# Tuning an antibody Fv against a phosphohexomutase domain

The target is an alpha-D-phosphohexomutase alpha/beta/alpha domain-containing protein from the Patescibacteria group, possibly a single domain of it. Its site combines a strand and loop with a helix bearing both hydrophobic and charged side chains.

Target sequence: MPIYMRKDLASRKMVFKGYDIRGTYPDQINEELVEEVSRALIKKVFGKGKVVVGHDVRKSSPQLYKAVLGALKALEGVEVLEVGLMTTPMLAFLIKDTNAVGGICITASHNPKEYNGLKMIKGGEDLKVVGGKEIYELMR

Starting Fv: VH: QVQLQESGPGLVKPSQTLSLTCSFSGFSDPLSSILAGWIRQPSGKGLEWLAYILSYSMKRYNPSLKSRLTISKDTSKNQVSLKITSVTAADTAVYFCARLYDPFFDYWGQGTLVTVSS VL: DIQMTQSTSSLSASVGDRVTITCRASQRIDKNLAWYQQKPGKAVKLLIYYASKLQSGVPSRFSGSGSGTDYTLTISSLQQEDFATYFCQQANRGPFTFGQGTKLEIK

In silico complex, binder last:
């Protein structure tokens, strides 16, 4: 991991919320951050397997989506299920229906249009929302 | 104007393959990004989900018909297709295509009747 | 598979009536439920999604409620155009399954 990423992570602690990751694009949430979170999700939370990935209609979502896909596709043992346009309820359904180890949706729900973020769900017998603070502590 | 339109053969003989197409128009997103599915309704009966297809050909089928179903996309024609092999009279139904969004079907076609008869 | 049961196959009602249609799932579906309206010769119309959210363009006299396994669709003041068949559908777990339908007829 580059030295810049370790230092930059601490400076971005505020985007790691109780239930998700949220902030302004590109200042707080950008391609570099979502790539790092995606790799950490595989290593620390999901494990290897199928991962569902989608995004909402926001202008910054396609760029963040491409970054997440690139980071995941570079990892051994990860099969990326590329949904494209998707909602959080559809993410939860697809994780169950495909037996994925987890999923990521690029979205900021009801936040202003300049915001974006990540909704993260771990697969399994019961689905578990991955909190932003939870993944931050695992990345430190 | 968003529109889905089914096209099918009307009449199919038993043991043959039933082929259906659904044409998409008026959507701002390309078909490669639209999730679509097929549902059928035998006369006087309820709705039965058959299949859906993800934007990158990830396919899911109703387990009760899985071995007989094939769903596909043709993005150059803006069409989603369904094939059902080895049809019987039990496959007589109105066939609907629909967009799958927010794990529900928010836009439906008007349906096309397919009768399986000798 | 999750079975969806609409215990009433047919209801008779008059314009202006309040009507309630019920739907029960064979296991908990966590509000992953939709209601649809079907009229002969017309495309099926989504009315309610996620148990209680009104689809765009659907009149406010339609509402949905419920949790766990028991869900209801309510029409607060029935209109002539509301005579149709109503289906519930679960999306908690594949395969998607529908209730048998409830036909709402004019009295």

All complexes here are modeled, and the binding outcomes are predictions drawn from them, not measurements. Numbering is sequential along each chain, and binder residues are marked heavy or light. Each round mutates the template, the best design so far, which is replaced only when a variant scores above it.

## Round 1

What do heavy R60H, light A91N and light R93V do together?

The variant scores far below the template. It has no reliable pose, so its contacts are unknown. Heavy R60 forms a salt bridge with target D97 that a shorter, mostly neutral histidine would struggle to keep, though any of the mutations could be responsible.

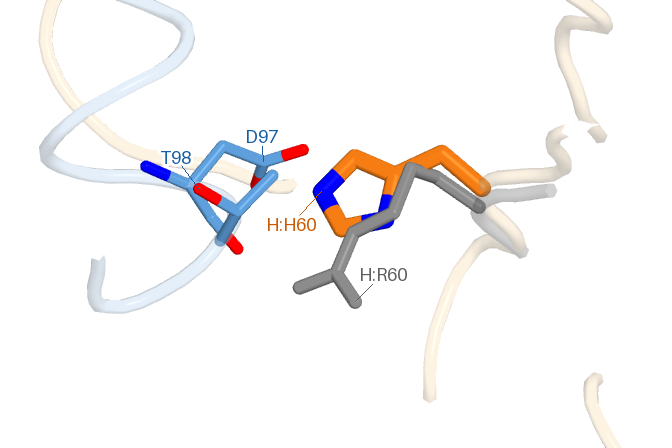
Heavy R60H is overlaid on the earlier pose near target D97 and T98, with the old side chain gray, the new one orange and target residues blue. Here and below, any dashes link polar atoms that lie close in one sampled model; the text counts only contacts that most of the models share.

## Round 2

How does light N92Y fare?

It scores about level with the template. The side-chain hydrogen bond to target K96 disappears while the backbone one remains, suggesting that the asparagine's amide adds little.

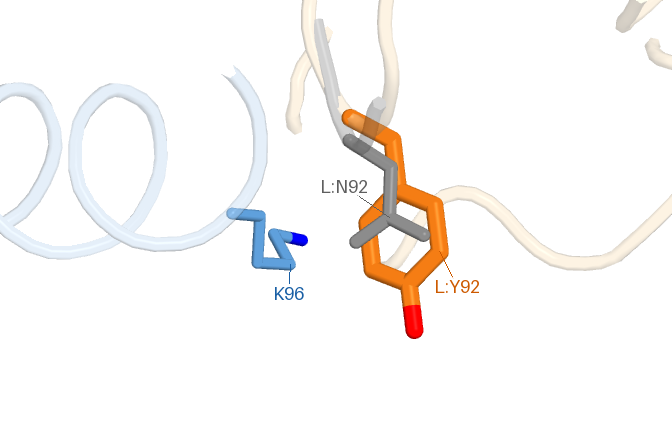
Light N92Y is shown beside target K96.

## Round 3

What follows from heavy L35I, heavy Y101R and light A91R?

This combination scores far below the template. Beforehand, heavy L35 rests against target M90, heavy Y101 meets target L85, and light A91 grazes target F93. Arginines may suit these nonpolar neighbors poorly, but the variant has no dependable pose to check.

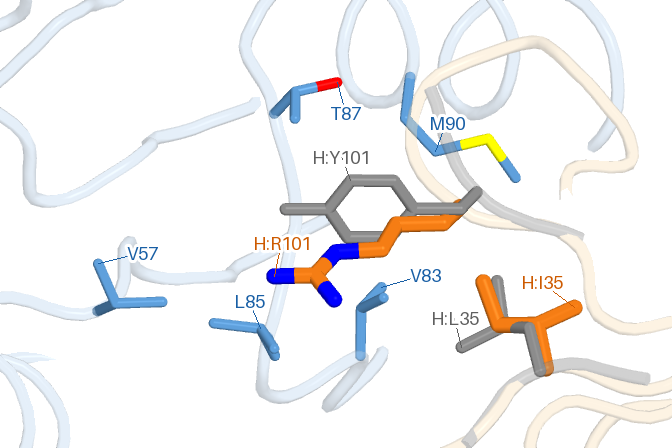
Heavy L35I and Y101R are overlaid on the earlier pose near target V57, V83, L85, T87 and M90.

## Round 4

What is the effect of heavy Y56G?

It scores above the template and replaces it. The tyrosine, in CDR-H2, has no lasting target contact, whereas the glycine forms a backbone-to-backbone hydrogen bond with target V83. Heavy S55 also gains a bond to the backbone of target L85. Glycine's small size and flexibility probably let the main chains approach.

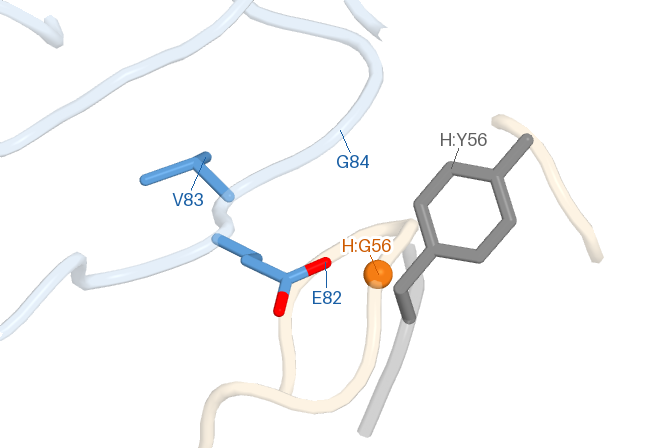
Heavy Y56G is shown near target E82, V83 and G84, with the old binder overlaid on the new pose.

## Round 5

Where do heavy P103I, light A91F and light R93D leave the design?

It scores above the template, and all three carry forward. Light R93 lay against target K96, positive beside positive; the aspartate makes a salt bridge instead. Heavy I103 keeps target M90 and F93 but loses P89, and light F91 only grazes target F93, as alanine did. Heavy M58 gains target V83, while heavy Y52 loses its steady contacts. Charge pairing is a plausible contributor, but no mutation is isolated here.

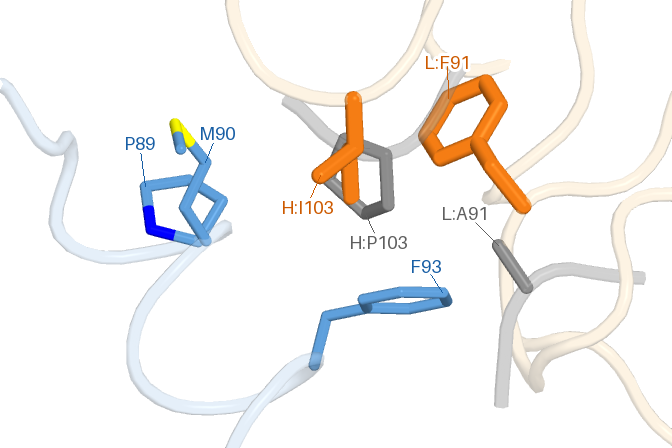
Heavy P103I and light A91F appear with target P89, M90 and F93.

## Round 6

What happens with light G94T?

The design scores far below the template. Glycine only skims target F93 and D97, while threonine presses against D97 and hydrogen-bonds to it. Meanwhile, heavy S55 and M58 lose their contacts with target V83, so the added bulk may shift the binder away from the target loop.

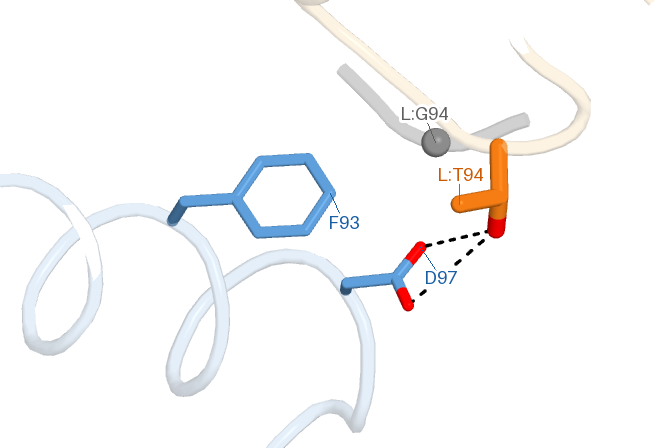
Light G94T is shown with target F93 and D97.

## Round 7

How do heavy D102W and I103P perform as a pair?

They score above the template, and the variant takes its place. In CDR-H3, the aspartate touched target T87 and P89, hydrogen-bonding to the former. Tryptophan instead lies against target M90 and F93, while the restored heavy P103 makes no stable contact. Light N92 loses its backbone bond to target K96. A broad aromatic ring plausibly covers this hydrophobic patch well, although the credit belongs to the pair.

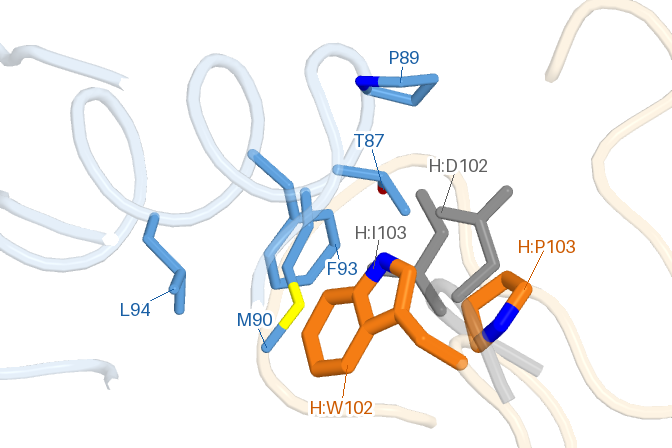
Heavy D102W and I103P appear with target T87, P89, M90, F93 and L94.

## Round 8

What does light D93M do?

It scores roughly even with the template and is not kept. The salt bridge to target K96 gives way to a faint touch on F93. That bridge therefore seems dispensable here, so removing the arginine may have mattered more in round 5 than adding the aspartate.

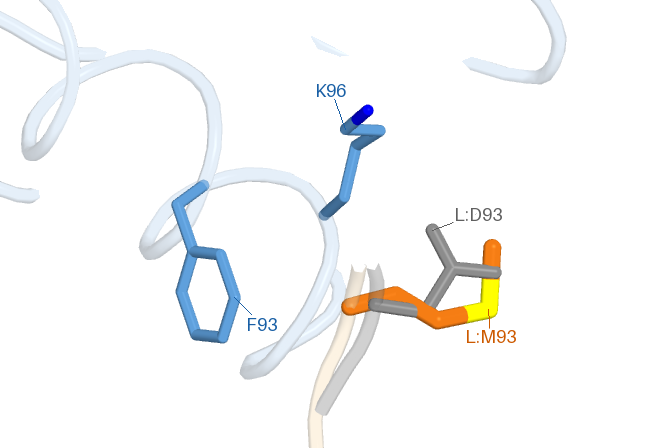
Light D93M is shown near target F93 and K96.

## Round 9

How does the design respond to heavy L54F?

It scores far below the template. Phenylalanine keeps leucine's contacts with target V83 and M90 and adds L94, so the contacts do not explain the drop. The rigid ring may fit poorly between loop and helix.

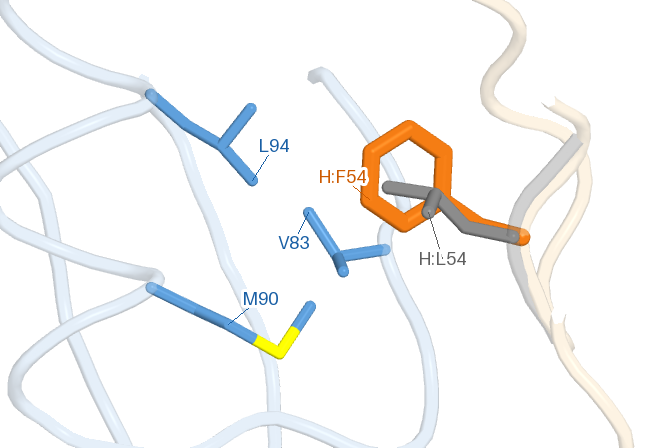
Heavy L54F appears among target V83, M90 and L94.

## Round 10

What comes of heavy W102G with light N92G?

The pair scores far below the template. Tryptophan's packing against target M90 and F93 shrinks to glancing contact with T87 and M90, and heavy M58 loses target L81 and E82. Gains elsewhere, including a backbone bond from light G92 to target K96, do not compensate. The missing ring is the likelier cause, though it is not tested alone.

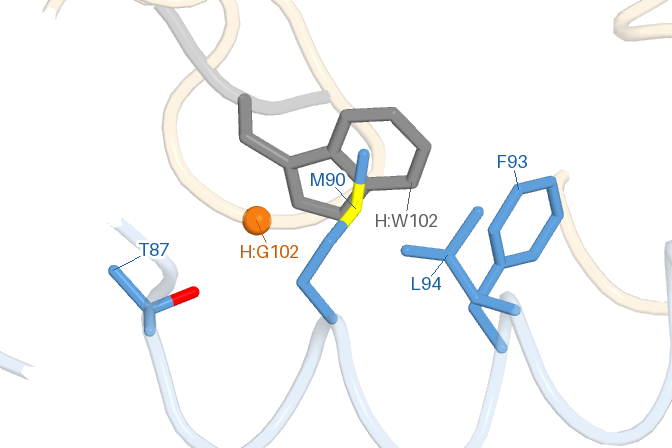
Heavy W102G is shown with target T87, M90, F93 and L94.

## Round 11

Where does light N92Q rank?

It scores about the same as the template, which stays. Asparagine brushes target F93 and K96, and glutamine brushes only F93, consistent with a peripheral position.

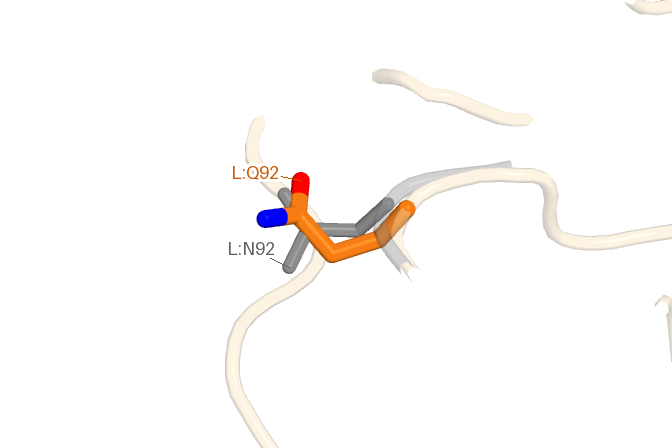
Light N92Q is shown with no target residue near enough to draw.

## Round 12

What results from heavy S33V, heavy L35Y and light N92M?

The variant scores on a par with the template and is set aside. Heavy Y35 sits more firmly against target M90 than leucine did and hydrogen-bonds to the target L85 backbone. Heavy V33 loses a faint contact, and light M92 stays marginal. Heavy S55 gains packing with target G84 and L85 but loses its bond to V83, so gains and losses may cancel.

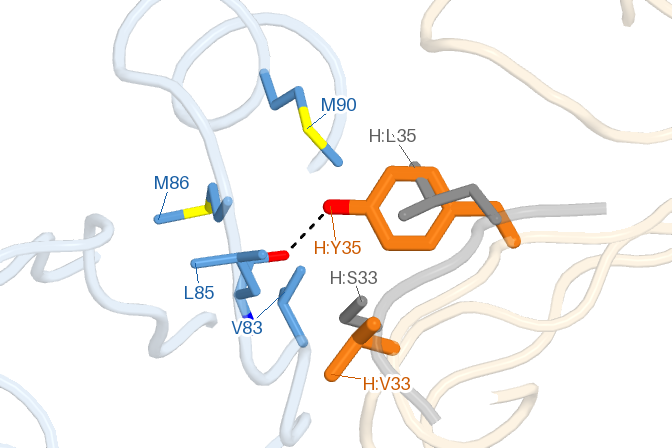
Heavy L35Y and S33V appear with target V83, L85, M86 and M90.

## Round 13

How does heavy Y52K compare?

It scores far below the template. The tyrosine only lightly touches target F93, L94 and D97, yet the lysine variant yields no trustworthy pose. The ring may support CDR-H2, or a charge may be unwelcome beside the hydrophobic patch.

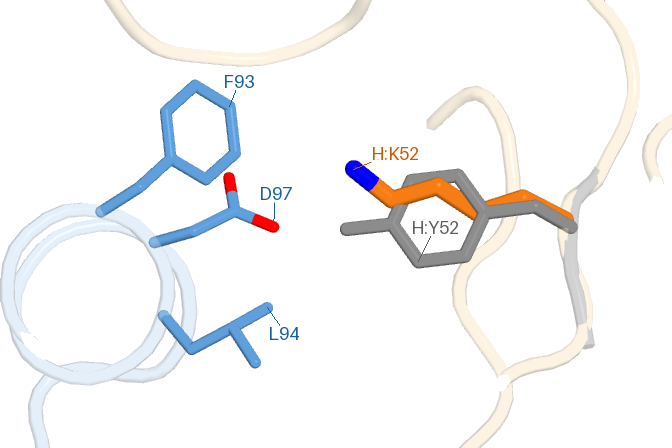
Heavy Y52K is overlaid on the earlier pose near target F93, L94 and D97.

## Round 14

What do heavy M58T and light G94T bring?

Together they score far below the template. Heavy T58 keeps target V83 and adds a hydrogen bond to the E82 backbone, but lacks methionine's reach to L81 and L94. Light T94 gains contacts with target F93 and D97. Since light G94T alone was costly in round 6, the heavy mutation's share is uncertain.

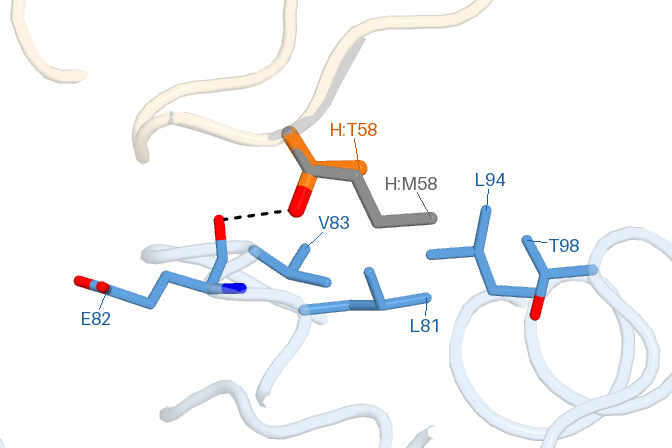
Heavy M58T is shown with target L81, E82, V83, L94 and T98.

## Round 15

How do heavy S57D, heavy W102G and light D93S turn out?

This set scores far below the template. Heavy D57 loses serine's backbone bond to target E82, perhaps through charge repulsion. Heavy G102 gives up the packing against target M90 and F93, and light S93 drops the bridge to target K96. Heavy M58 also lets go of the target strand, while heavy Y101 gains target T87. The causes cannot be separated, but the result echoes round 10.

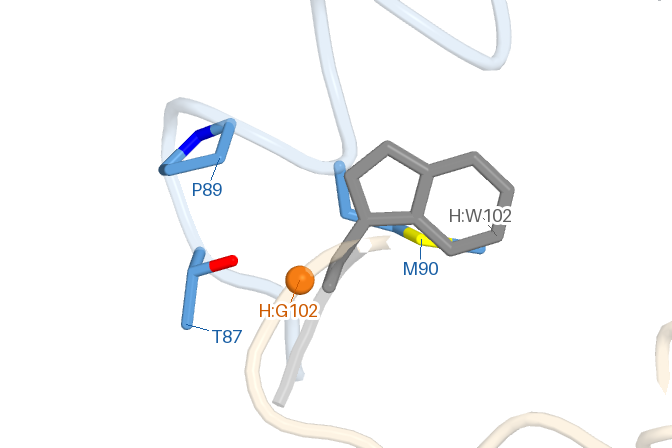
Heavy W102G is shown near target T87, P89 and M90, with the old binder overlaid on the new pose.

## The overall design and what the target wants

The best design comes from round 7 and scores far above the start, with a confidently predicted interface. It carries heavy Y56G, heavy D102W, light A91F and light R93D.

Final Fv: VH: QVQLQESGPGLVKPSQTLSLTCSFSGFSDPLSSILAGWIRQPSGKGLEWLAYILSGSMKRYNPSLKSRLTISKDTSKNQVSLKITSVTAADTAVYFCARLYWPFFDYWGQGTLVTVSS VL: DIQMTQSTSSLSASVGDRVTITCRASQRIDKNLAWYQQKPGKAVKLLIYYASKLQSGVPSRFSGSGSGTDYTLTISSLQQEDFATYFCQQFNDGPFTFGQGTKLEIK

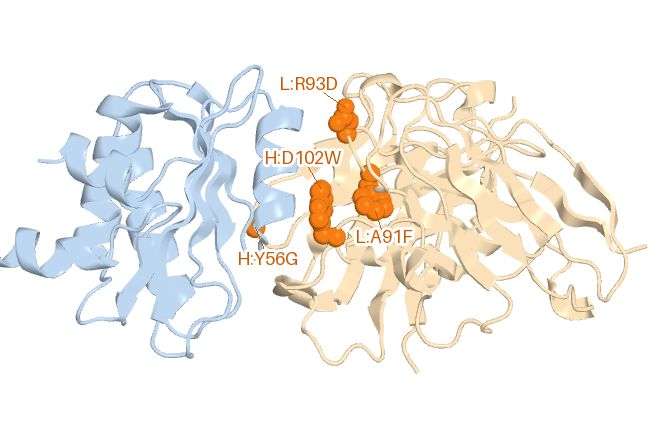
The final complex shows the target in pale blue and the binder in pale orange, with side chains that differ from the start as orange spheres.

The predictions favor a CDR-H2 that hydrogen-bonds along the backbone of target E82, V83 and L85, using heavy S55, G56, S57 and M58. Glycine suits heavy 56, leucine fits heavy 54, and the long methionine at heavy 58 reaches target L81, V83 and L94.

On the helix, they favor a large aromatic at heavy 102 over target M90 and F93, with light F96 also against F93 and heavy R60 paired with target D97. Light 92 tolerates several side chains, and light 93 accepts aspartate or methionine.

The models argue against phenylalanine at heavy 54, lysine at heavy 52 and threonine at light 94, and, less directly, against removing heavy W102 or R60. Extra local contacts do not ensure better predicted binding: the favored design engages strand, loop and helix together.